The starting design was an antibody Fv directed against a bacterial H(+)-transporting two-sector ATPase, possibly a single domain of it. Interfaces were assessed in predicted structures, so every pose and binding outcome here is computed rather than measured.

Target sequence: MKLSEEDKLVVARARKIQRFLSQPFFVAEVFTGSPGKYVSLKDTIRGFKGIMEGEYDHLPEQAFYMVGSIEEAVEKAKKTLTP

Starting design: VH: QVQLQQSDAELVKPGASVKISCKASGYNFMIYQMHWVKQKPEQGLEWIGYIFPRTGSTKYNEKFKGKATLTADKSSSTAYMQLNSLTSEDSAVYFCKMRLRHYWGQGTTLTVSS VL: DIVMTQSQKFMSTSLGNRVSVTCKASQNIIKYVAWFQQKPGQSPKTLIYSASTRQSGVPDRFTGSGSGTDFTLTINNVQSEDLAEYFCQQDLTLPWTFGGGTKLEIK

Predicted complex (target, then binder):
Amino acid sequence: MKLSEEDKLVVARARKIQRFLSQPFFVAEVFTGSPGKYVSLKDTIRGFKGIMEGEYDHLPEQAFYMVGSIEEAVEKAKKTLTP
Amino acid sequence: QVQLQQSDAELVKPGASVKISCKASGYNFMIYQMHWVKQKPEQGLEWIGYIFPRTGSTKYNEKFKGKATLTADKSSSTAYMQLNSLTSEDSAVYFCKMRLRHYWGQGTTLTVSS
Amino acid sequence: DIVMTQSQKFMSTSLGNRVSVTCKASQNIIKYVAWFQQKPGQSPKTLIYSASTRQSGVPDRFTGSGSGTDFTLTINNVQSEDLAEYFCQQDLTLPWTFGGGTKLEIK
Repeated sequence: MKLSEEDKLVVARARKIQRFLSQPFFVAEVFTGSPGKYVSLKDTIRGFKGIMEGEYDHLPEQAFYMVGSIEEAVEKAKKTLTP
Repeated sequence: QVQLQQSDAELVKPGASVKISCKASGYNFMIYQMHWVKQKPEQGLEWIGYIFPRTGSTKYNEKFKGKATLTADKSSSTAYMQLNSLTSEDSAVYFCKMRLRHYWGQGTTLTVSS
Repeated sequence: DIVMTQSQKFMSTSLGNRVSVTCKASQNIIKYVAWFQQKPGQSPKTLIYSASTRQSGVPDRFTGSGSGTDFTLTINNVQSEDLAEYFCQQDLTLPWTFGGGTKLEIK
């Protein structure tokens, strides 16, 4: 199967959504040692919509892991990617 | 190749409304944000807002809420910006701009004069 | 809002010289700066995005550098067609914000 530029973009957004929605539950905290992250439904929907509509296409996938809100992803990108 | 073709210059009277168009070609109009930017010589460049054509979703700079309304026609791959209650402060060149690919329209000059 | 500052409003140089246009962000924008050229009566033309990536069709004499808050557009071997105004823009977060511009004059 060929991947168009559109397909690559949609796949990239889907990966970011997967990371953003993959919040560790309290049970996962016991398993991994990482604190569970509680996120309001409102923040989750806002973040999902933004990612799907391309507002965060410039950020790397890693910025979306272990964040409660989309604004935290931006702040995480600043800390992670700053030389 | 990406091309953003804007409508012709407008000369309008205070209090009127105007609708500026931006016709896109050379890419999938549906999945990229279309942004709008205002330019005045003394005030520089200001971001107005964007529309996401597939859903019609918009986001506006607070300064332009109530002034600008962004729409898109999916079938013609055309984005529109309507400016309401025009005053001399709205006289400027207006650009559409595609974010991810960094392409600009040619600009539409709006002159509001009594 | 993130303030983008171009401290030099006007610069003058000669053909063949090297010139650097600077831009400072009020907060860390990582690498999310774009540079564009605007000639009188024309639309902006993007030269550089993501601090150092040249847009398609831009001569390699245009280079961008910097990260964090301090960014530079360098024009090597300045040509007569480089007479223009140069703007920086942050593209990290909305609203987009723009530098005030730097006008380059060529003697």

Residues are numbered sequentially along each chain, without an antibody numbering scheme. The heavy chain lay against the target helix bearing Glu6, Leu9 and Arg13, and made polar contacts with target Lys49, Glu53 and Glu55. The light chain covered target His58 and Leu59 and the C-terminal stretch from Val74 to Pro83.

## Step 1: Heavy-chain 50 and 99

With heavy-chain p.Tyr50Glu and p.Arg99Asn, the variant looked like a far worse binder than the starting design in the predictions. Both original residues had hydrogen-bonded to target Glu55, the arginine through the target's backbone. No reliable pose emerged, but adding an acid and removing a positive charge beside a glutamate was plausibly unfavorable.

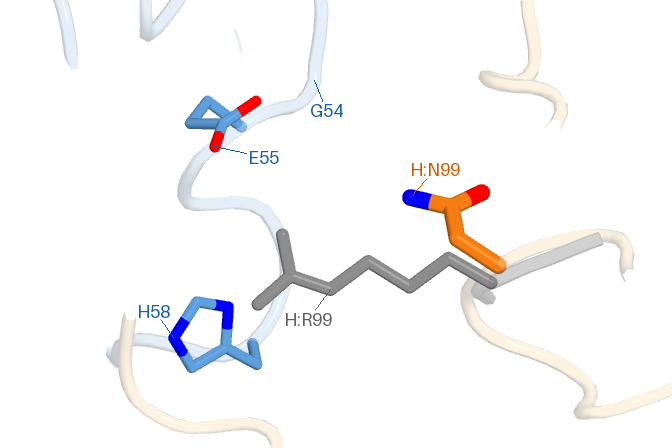
Heavy-chain p.Arg99Asn is shown with target Gly54, Glu55 and His58, with the old side chain gray, the new one orange and target residues blue. Here and below, any dashes link polar atoms that lie close in one sampled model; the text goes by what most predictions agree on, which may be fewer bonds.

## Step 2: Light-chain 32 and 92

The light-chain p.Tyr32His and p.Leu92Glu variant underperformed the starting design in predicted binding. The histidine kept the tyrosine's contacts with target His58 but lost target Leu59. The glutamate hydrogen-bonded to His58 but gave up the leucine's packing against target Val74. Both mutations thus reduced nonpolar contact, a likely cost.

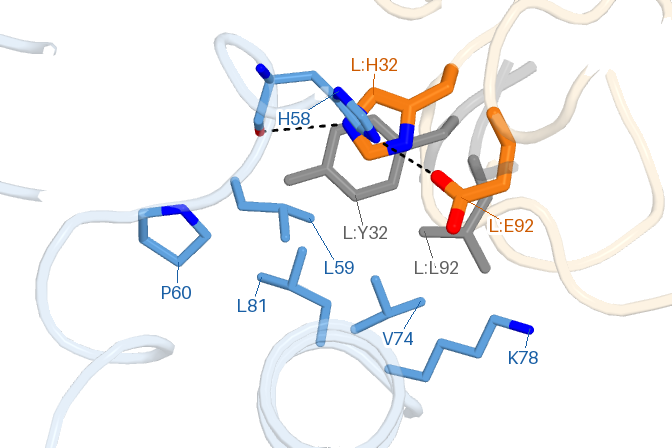
Light-chain p.Tyr32His and p.Leu92Glu are shown with target His58, Leu59 and Val74.

## Step 3: Heavy-chain 100 and light-chain 93

With heavy-chain p.Leu100Asn and light-chain p.Thr93Leu, predicted affinity increased. The asparagine traded packing against target Leu9 for a hydrogen bond to target Asp57, while the new leucine rested on target Val74, which threonine had only grazed. Either match, amide to acid or aliphatic to aliphatic, could explain the gain. Both mutations were carried forward in the best design so far.

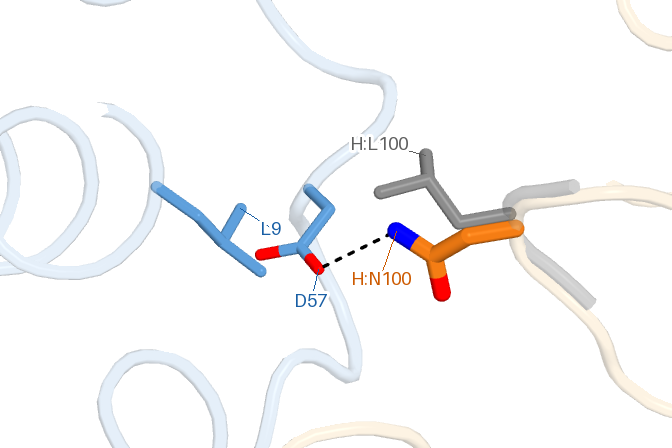
Heavy-chain p.Leu100Asn is shown with target Leu9 and Asp57.

## Step 4: Light-chain 32 and 94

Together, light-chain p.Tyr32Arg and p.Leu94Asp decreased the binder's computed affinity. The arginine still lay against target His58 but lost the bond to its backbone and the contact with target Leu59. The aspartate put a negative charge beside target Glu55, where leucine had packed, probably causing repulsion. Neither was kept.

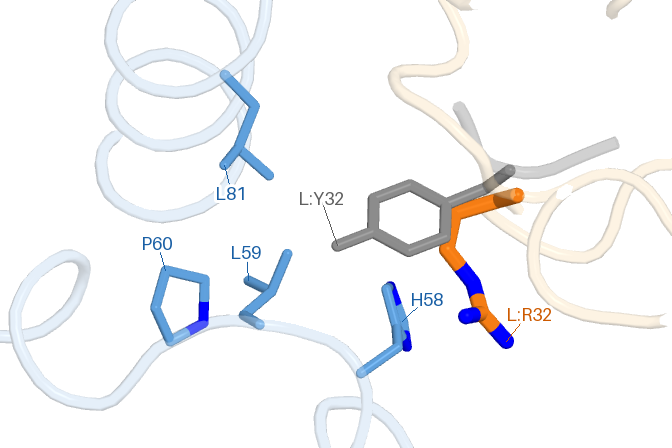
Light-chain p.Tyr32Arg is shown with target His58, Leu59 and Pro60.

## Step 5: Heavy-chain 57 and light-chain 31

Heavy-chain p.Ser57Gly and light-chain p.Lys31Ile raised predicted affinity relative to the best design so far. Glycine surrendered the serine's hydrogen bonds to target Lys49 and Glu53. Isoleucine packed against target Pro83, whereas lysine had made no lasting contact, and heavy-chain Arg99 gained a bond to the backbone of target Gly54. These additions may have outweighed the lost bonds. Both mutations were retained, and the following steps started from this design.

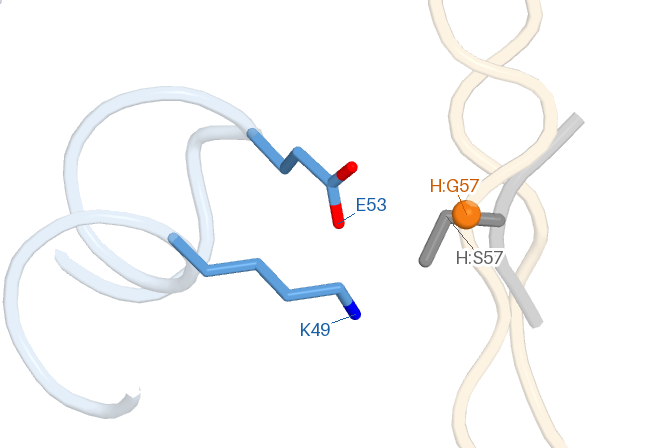
Heavy-chain p.Ser57Gly is shown with target Lys49 and Glu53.

## Step 6: Light-chain 32 and 92

The light-chain p.Tyr32Phe and p.Leu92Asp variant was modelled as a far worse binder than the best design so far. Phenylalanine lost the bond to the backbone of target His58 and exchanged target Leu59 for Leu81. Aspartate kept its main-chain bond to His58 but abandoned target Val74, again suggesting that an acid suited this nonpolar spot poorly.

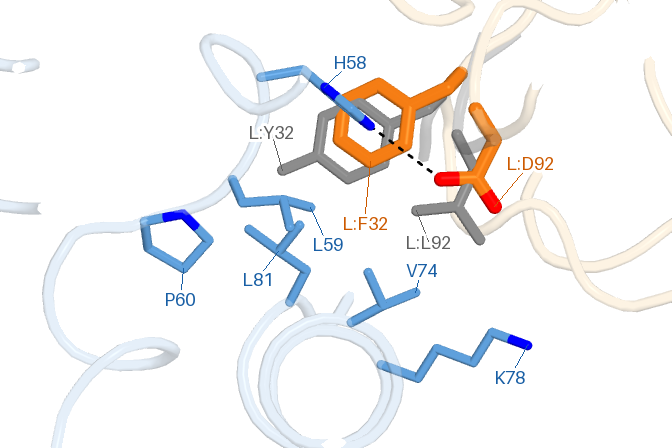
Light-chain p.Tyr32Phe and p.Leu92Asp are shown with target His58, Leu59, Val74 and Leu81.

## Step 7: Heavy-chain 27 and light-chain 30

Predicted binding of the heavy-chain p.Tyr27Trp and light-chain p.Ile30Val variant fell short of the best design so far. Either aromatic residue only brushed target Glu6. Isoleucine had spanned target Ala77, Lys78, Leu81 and Thr82, whereas the smaller valine reached only Lys78 and Leu81. Light-chain Asn28 and Ile31 also lost contacts, suggesting that the whole loop sat less snugly.

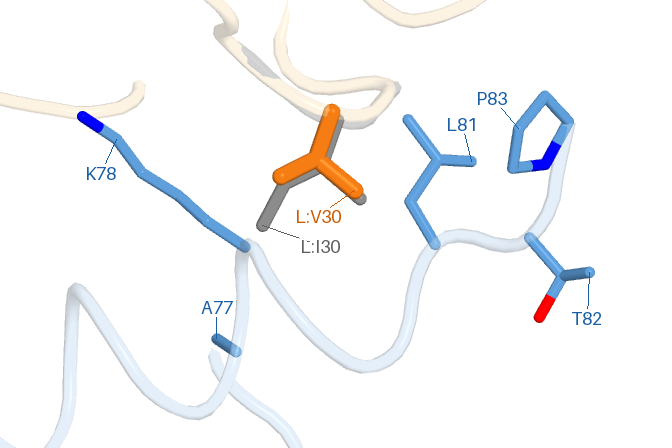
Light-chain p.Ile30Val is shown with target Ala77, Lys78, Leu81 and Thr82.

## Step 8: Heavy-chain 55 and light-chain 28

With heavy-chain p.Thr55Ile and light-chain p.Asn28Arg, expected affinity decreased. Isoleucine, lacking a hydroxyl, replaced a hydrogen bond to target Glu53 with packing. Arginine kept the asparagine's bond to the backbone of target Lys78, but lost both the packing there and the bond to target Thr82. Either loss could have contributed.

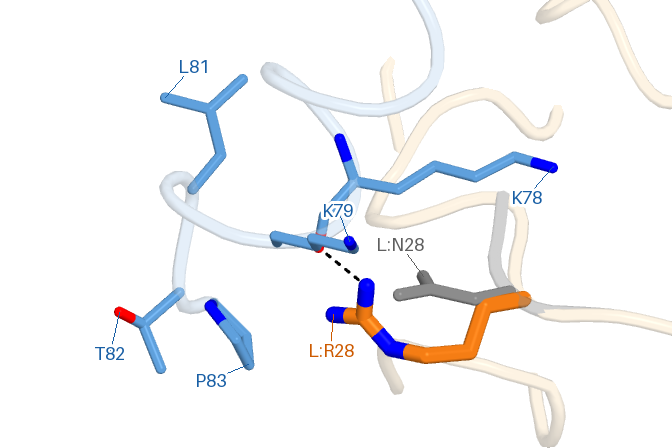
Light-chain p.Asn28Arg is shown with target Lys78, Lys79 and Thr82.

## Step 9: Light-chain 30 and 32

Combining light-chain p.Ile30Val and p.Tyr32Leu reduced the binder's predicted affinity. Valine again missed target Ala77 and Thr82. Leucine packed against target His58 but lost its backbone bond and target Leu59. Both smaller side chains apparently left the surface less well covered.

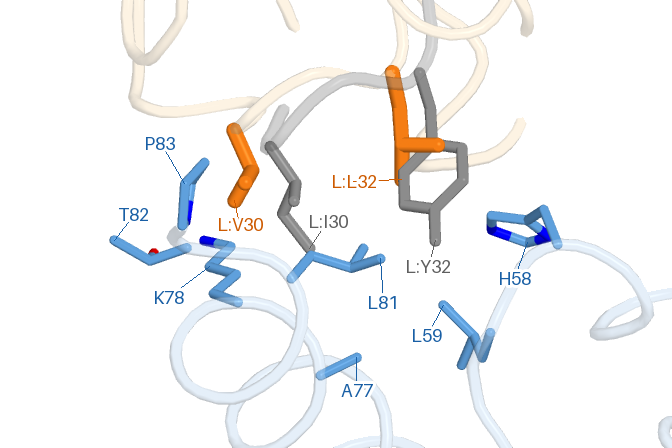
Light-chain p.Ile30Val and p.Tyr32Leu are shown with target His58, Leu59, Ala77 and Thr82.

## Step 10: Heavy-chain 55 and light-chain 32

Heavy-chain p.Thr55Ile and light-chain p.Tyr32Lys greatly lowered computed affinity relative to the best design so far. Isoleucine gave up the bond to target Glu53 and lay against target Met52. Lysine retained only the packing on target His58, like the earlier arginine, so a flexible cation seemed a poor substitute for the ring.

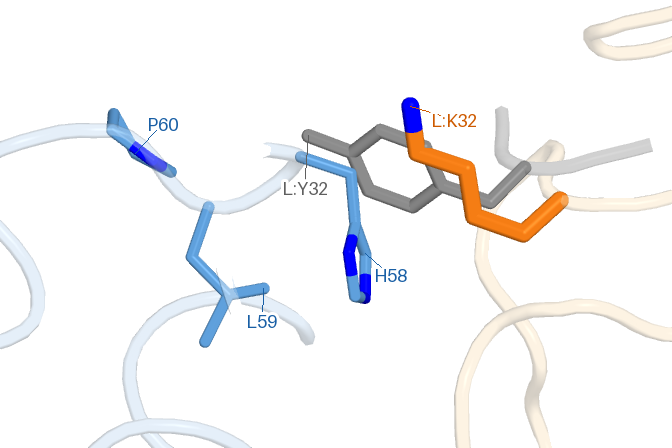
Light-chain p.Tyr32Lys is shown with target His58, Leu59 and Pro60.

## Step 11: Heavy-chain 57 and light-chain 30

In the models, the heavy-chain p.Gly57Asn and light-chain p.Ile30Phe variant appeared a much poorer binder than the best design so far. Asparagine added a hydrogen bond and packing at target Glu53. Phenylalanine held target Lys78 and Thr82 but lost Ala77 and Leu81, and light-chain Gln27 and Asn28 lost their bonds to Lys78. The ring may have been too bulky for this site.

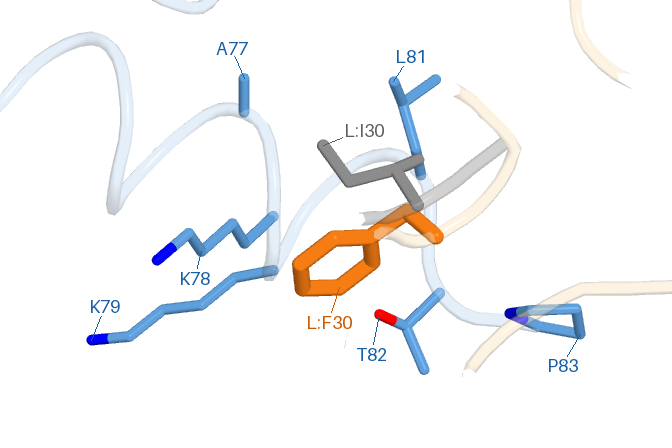
Light-chain p.Ile30Phe is shown with target Ala77, Lys78, Leu81 and Thr82.

## Step 12: Heavy-chain 50 and light-chain 94

The heavy-chain p.Tyr50Phe and light-chain p.Leu94Phe variant roughly paralleled the best design so far in predicted binding. Both rings packed against target Glu55, one replacing a hydrogen bond and the other a leucine's packing. Uncharged bulk seemed acceptable here, but neither mutation was adopted.

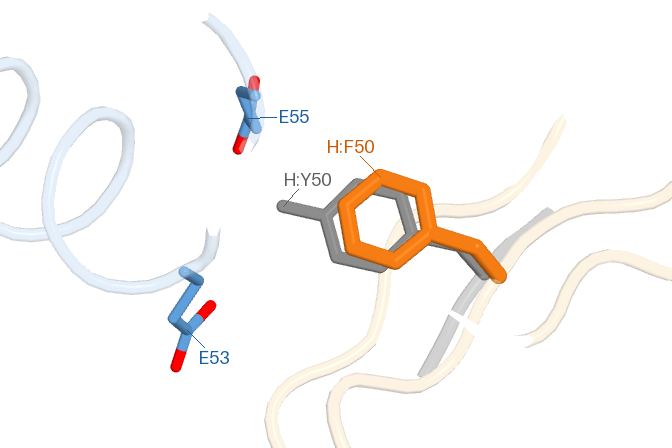
Heavy-chain p.Tyr50Phe is shown with target Glu53 and Glu55.

## Step 13: Heavy-chain 32 and light-chain 92

With heavy-chain p.Tyr32Trp and light-chain p.Leu92Glu, modelled affinity dropped sharply. Tryptophan preserved packing against target Leu9. Glutamate added a hydrogen bond to target His58 but lost target Val74, and two light-chain bonds to target Lys78 disappeared. The extra bond apparently could not compensate.

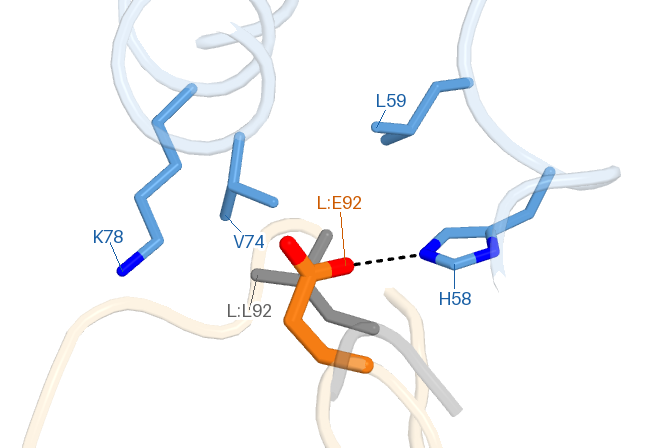
Light-chain p.Leu92Glu is shown with target His58, Val74 and Lys78.

## Step 14: Heavy-chain 32 and 58

Heavy-chain p.Tyr32Met and p.Thr58Gly did not appreciably alter predicted affinity. Methionine covered target Leu9 as tyrosine had, suggesting that a ring was unnecessary there. Glycine made a main-chain bond to target Lys49, which threonine had scarcely reached, while heavy-chain Thr55 lost its bond to target Glu53 and heavy-chain Tyr50 gained one. The pair was not kept.

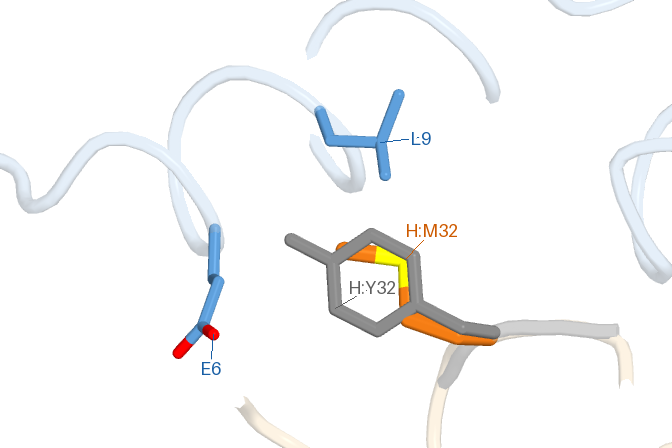
Heavy-chain p.Tyr32Met is shown with target Glu6 and Leu9.

## Step 15: Light-chain 29 and 32

Light-chain p.Ile29Val and p.Tyr32Phe neither clearly raised nor lowered expected affinity, and were not adopted. Neither residue at position 29 made a stable target contact. Phenylalanine lost the bond to the backbone of target His58 but still packed against His58 and Leu59. The ring therefore seemed more important than the hydroxyl, which pointed to the aspartate as the likelier cause of the decline in step 6.

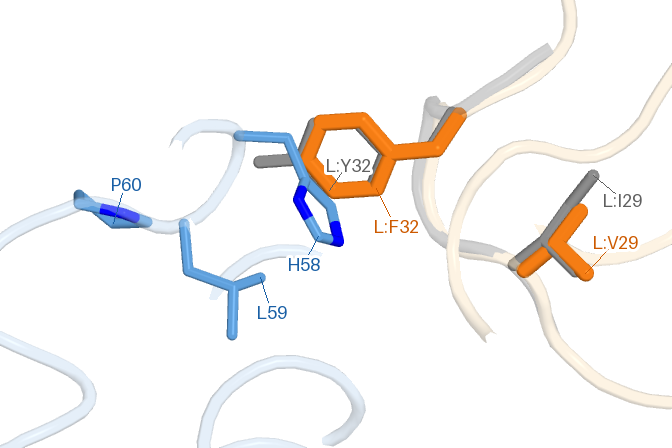
Light-chain p.Tyr32Phe and p.Ile29Val are shown with target His58, Leu59 and Pro60.

## Step 16: Light-chain 30 and 94

The light-chain p.Ile30Leu and p.Leu94Ala variant looked like a weaker binder than the best design so far in the predictions. The new leucine kept three of the isoleucine's partners but missed target Thr82, while alanine hardly reached target Glu55. Light-chain Trp96 moved into contact with Glu55, apparently without making up for the lost packing.

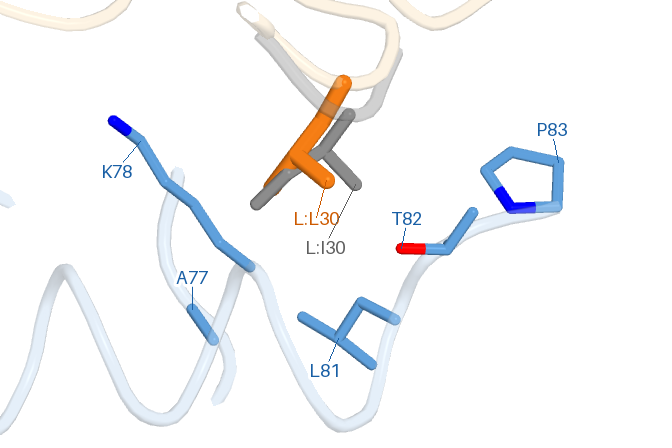
Light-chain p.Ile30Leu is shown with target Ala77, Lys78, Leu81 and Thr82.

## The resulting interface

The best design overall came from step 5, combining heavy-chain p.Ser57Gly and p.Leu100Asn with light-chain p.Lys31Ile and p.Thr93Leu. It had a confidently modelled interface and was predicted to bind far better than the starting design.

Final design: VH: QVQLQQSDAELVKPGASVKISCKASGYNFMIYQMHWVKQKPEQGLEWIGYIFPRTGGTKYNEKFKGKATLTADKSSSTAYMQLNSLTSEDSAVYFCKMRNRHYWGQGTTLTVSS VL: DIVMTQSQKFMSTSLGNRVSVTCKASQNIIIYVAWFQQKPGQSPKTLIYSASTRQSGVPDRFTGSGSGTDFTLTINNVQSEDLAEYFCQQDLLLPWTFGGGTKLEIK

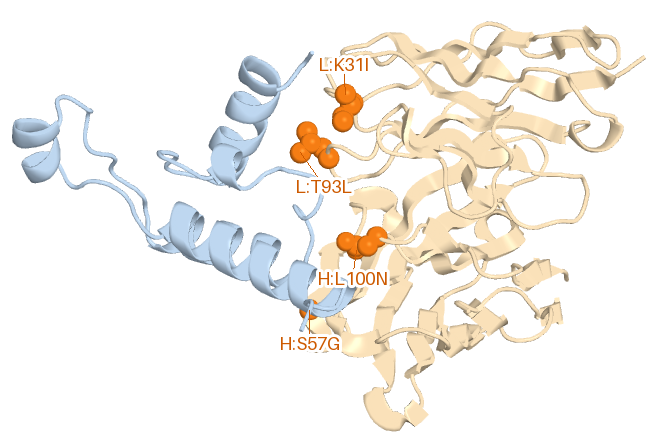
The final complex is shown with the target pale blue, the binder pale orange and side chains differing from the start as orange spheres.

Because mutations came in pairs, individual preferences remained inferences. On the light chain, the predictions favored nonpolar coverage of the target's C-terminal stretch: Ile30 across Ala77, Lys78, Leu81 and Thr82, Ile31 on Pro83, and Leu92 and Leu93 on Val74. They also favored tyrosine or phenylalanine at light-chain 32 over target His58 and Leu59, light-chain Gln27 and Asn28 bonding to target Lys78, and a sizeable uncharged residue at light-chain 94.

On the heavy chain, they favored hydrogen-bond donors and positive charges facing the target's acidic patch: Thr55 at Glu53, Lys59 and Arg99 at Glu55, and Asn100 at Asp57. Tyrosine or phenylalanine served at heavy-chain 50, tyrosine or methionine at heavy-chain 32 against target Leu9, and glycine sufficed at heavy-chain 57. The predictions argued against acids near target Glu55 or at light-chain 92, histidine or nonaromatic residues at light-chain 32, and valine, leucine or phenylalanine in place of light-chain Ile30.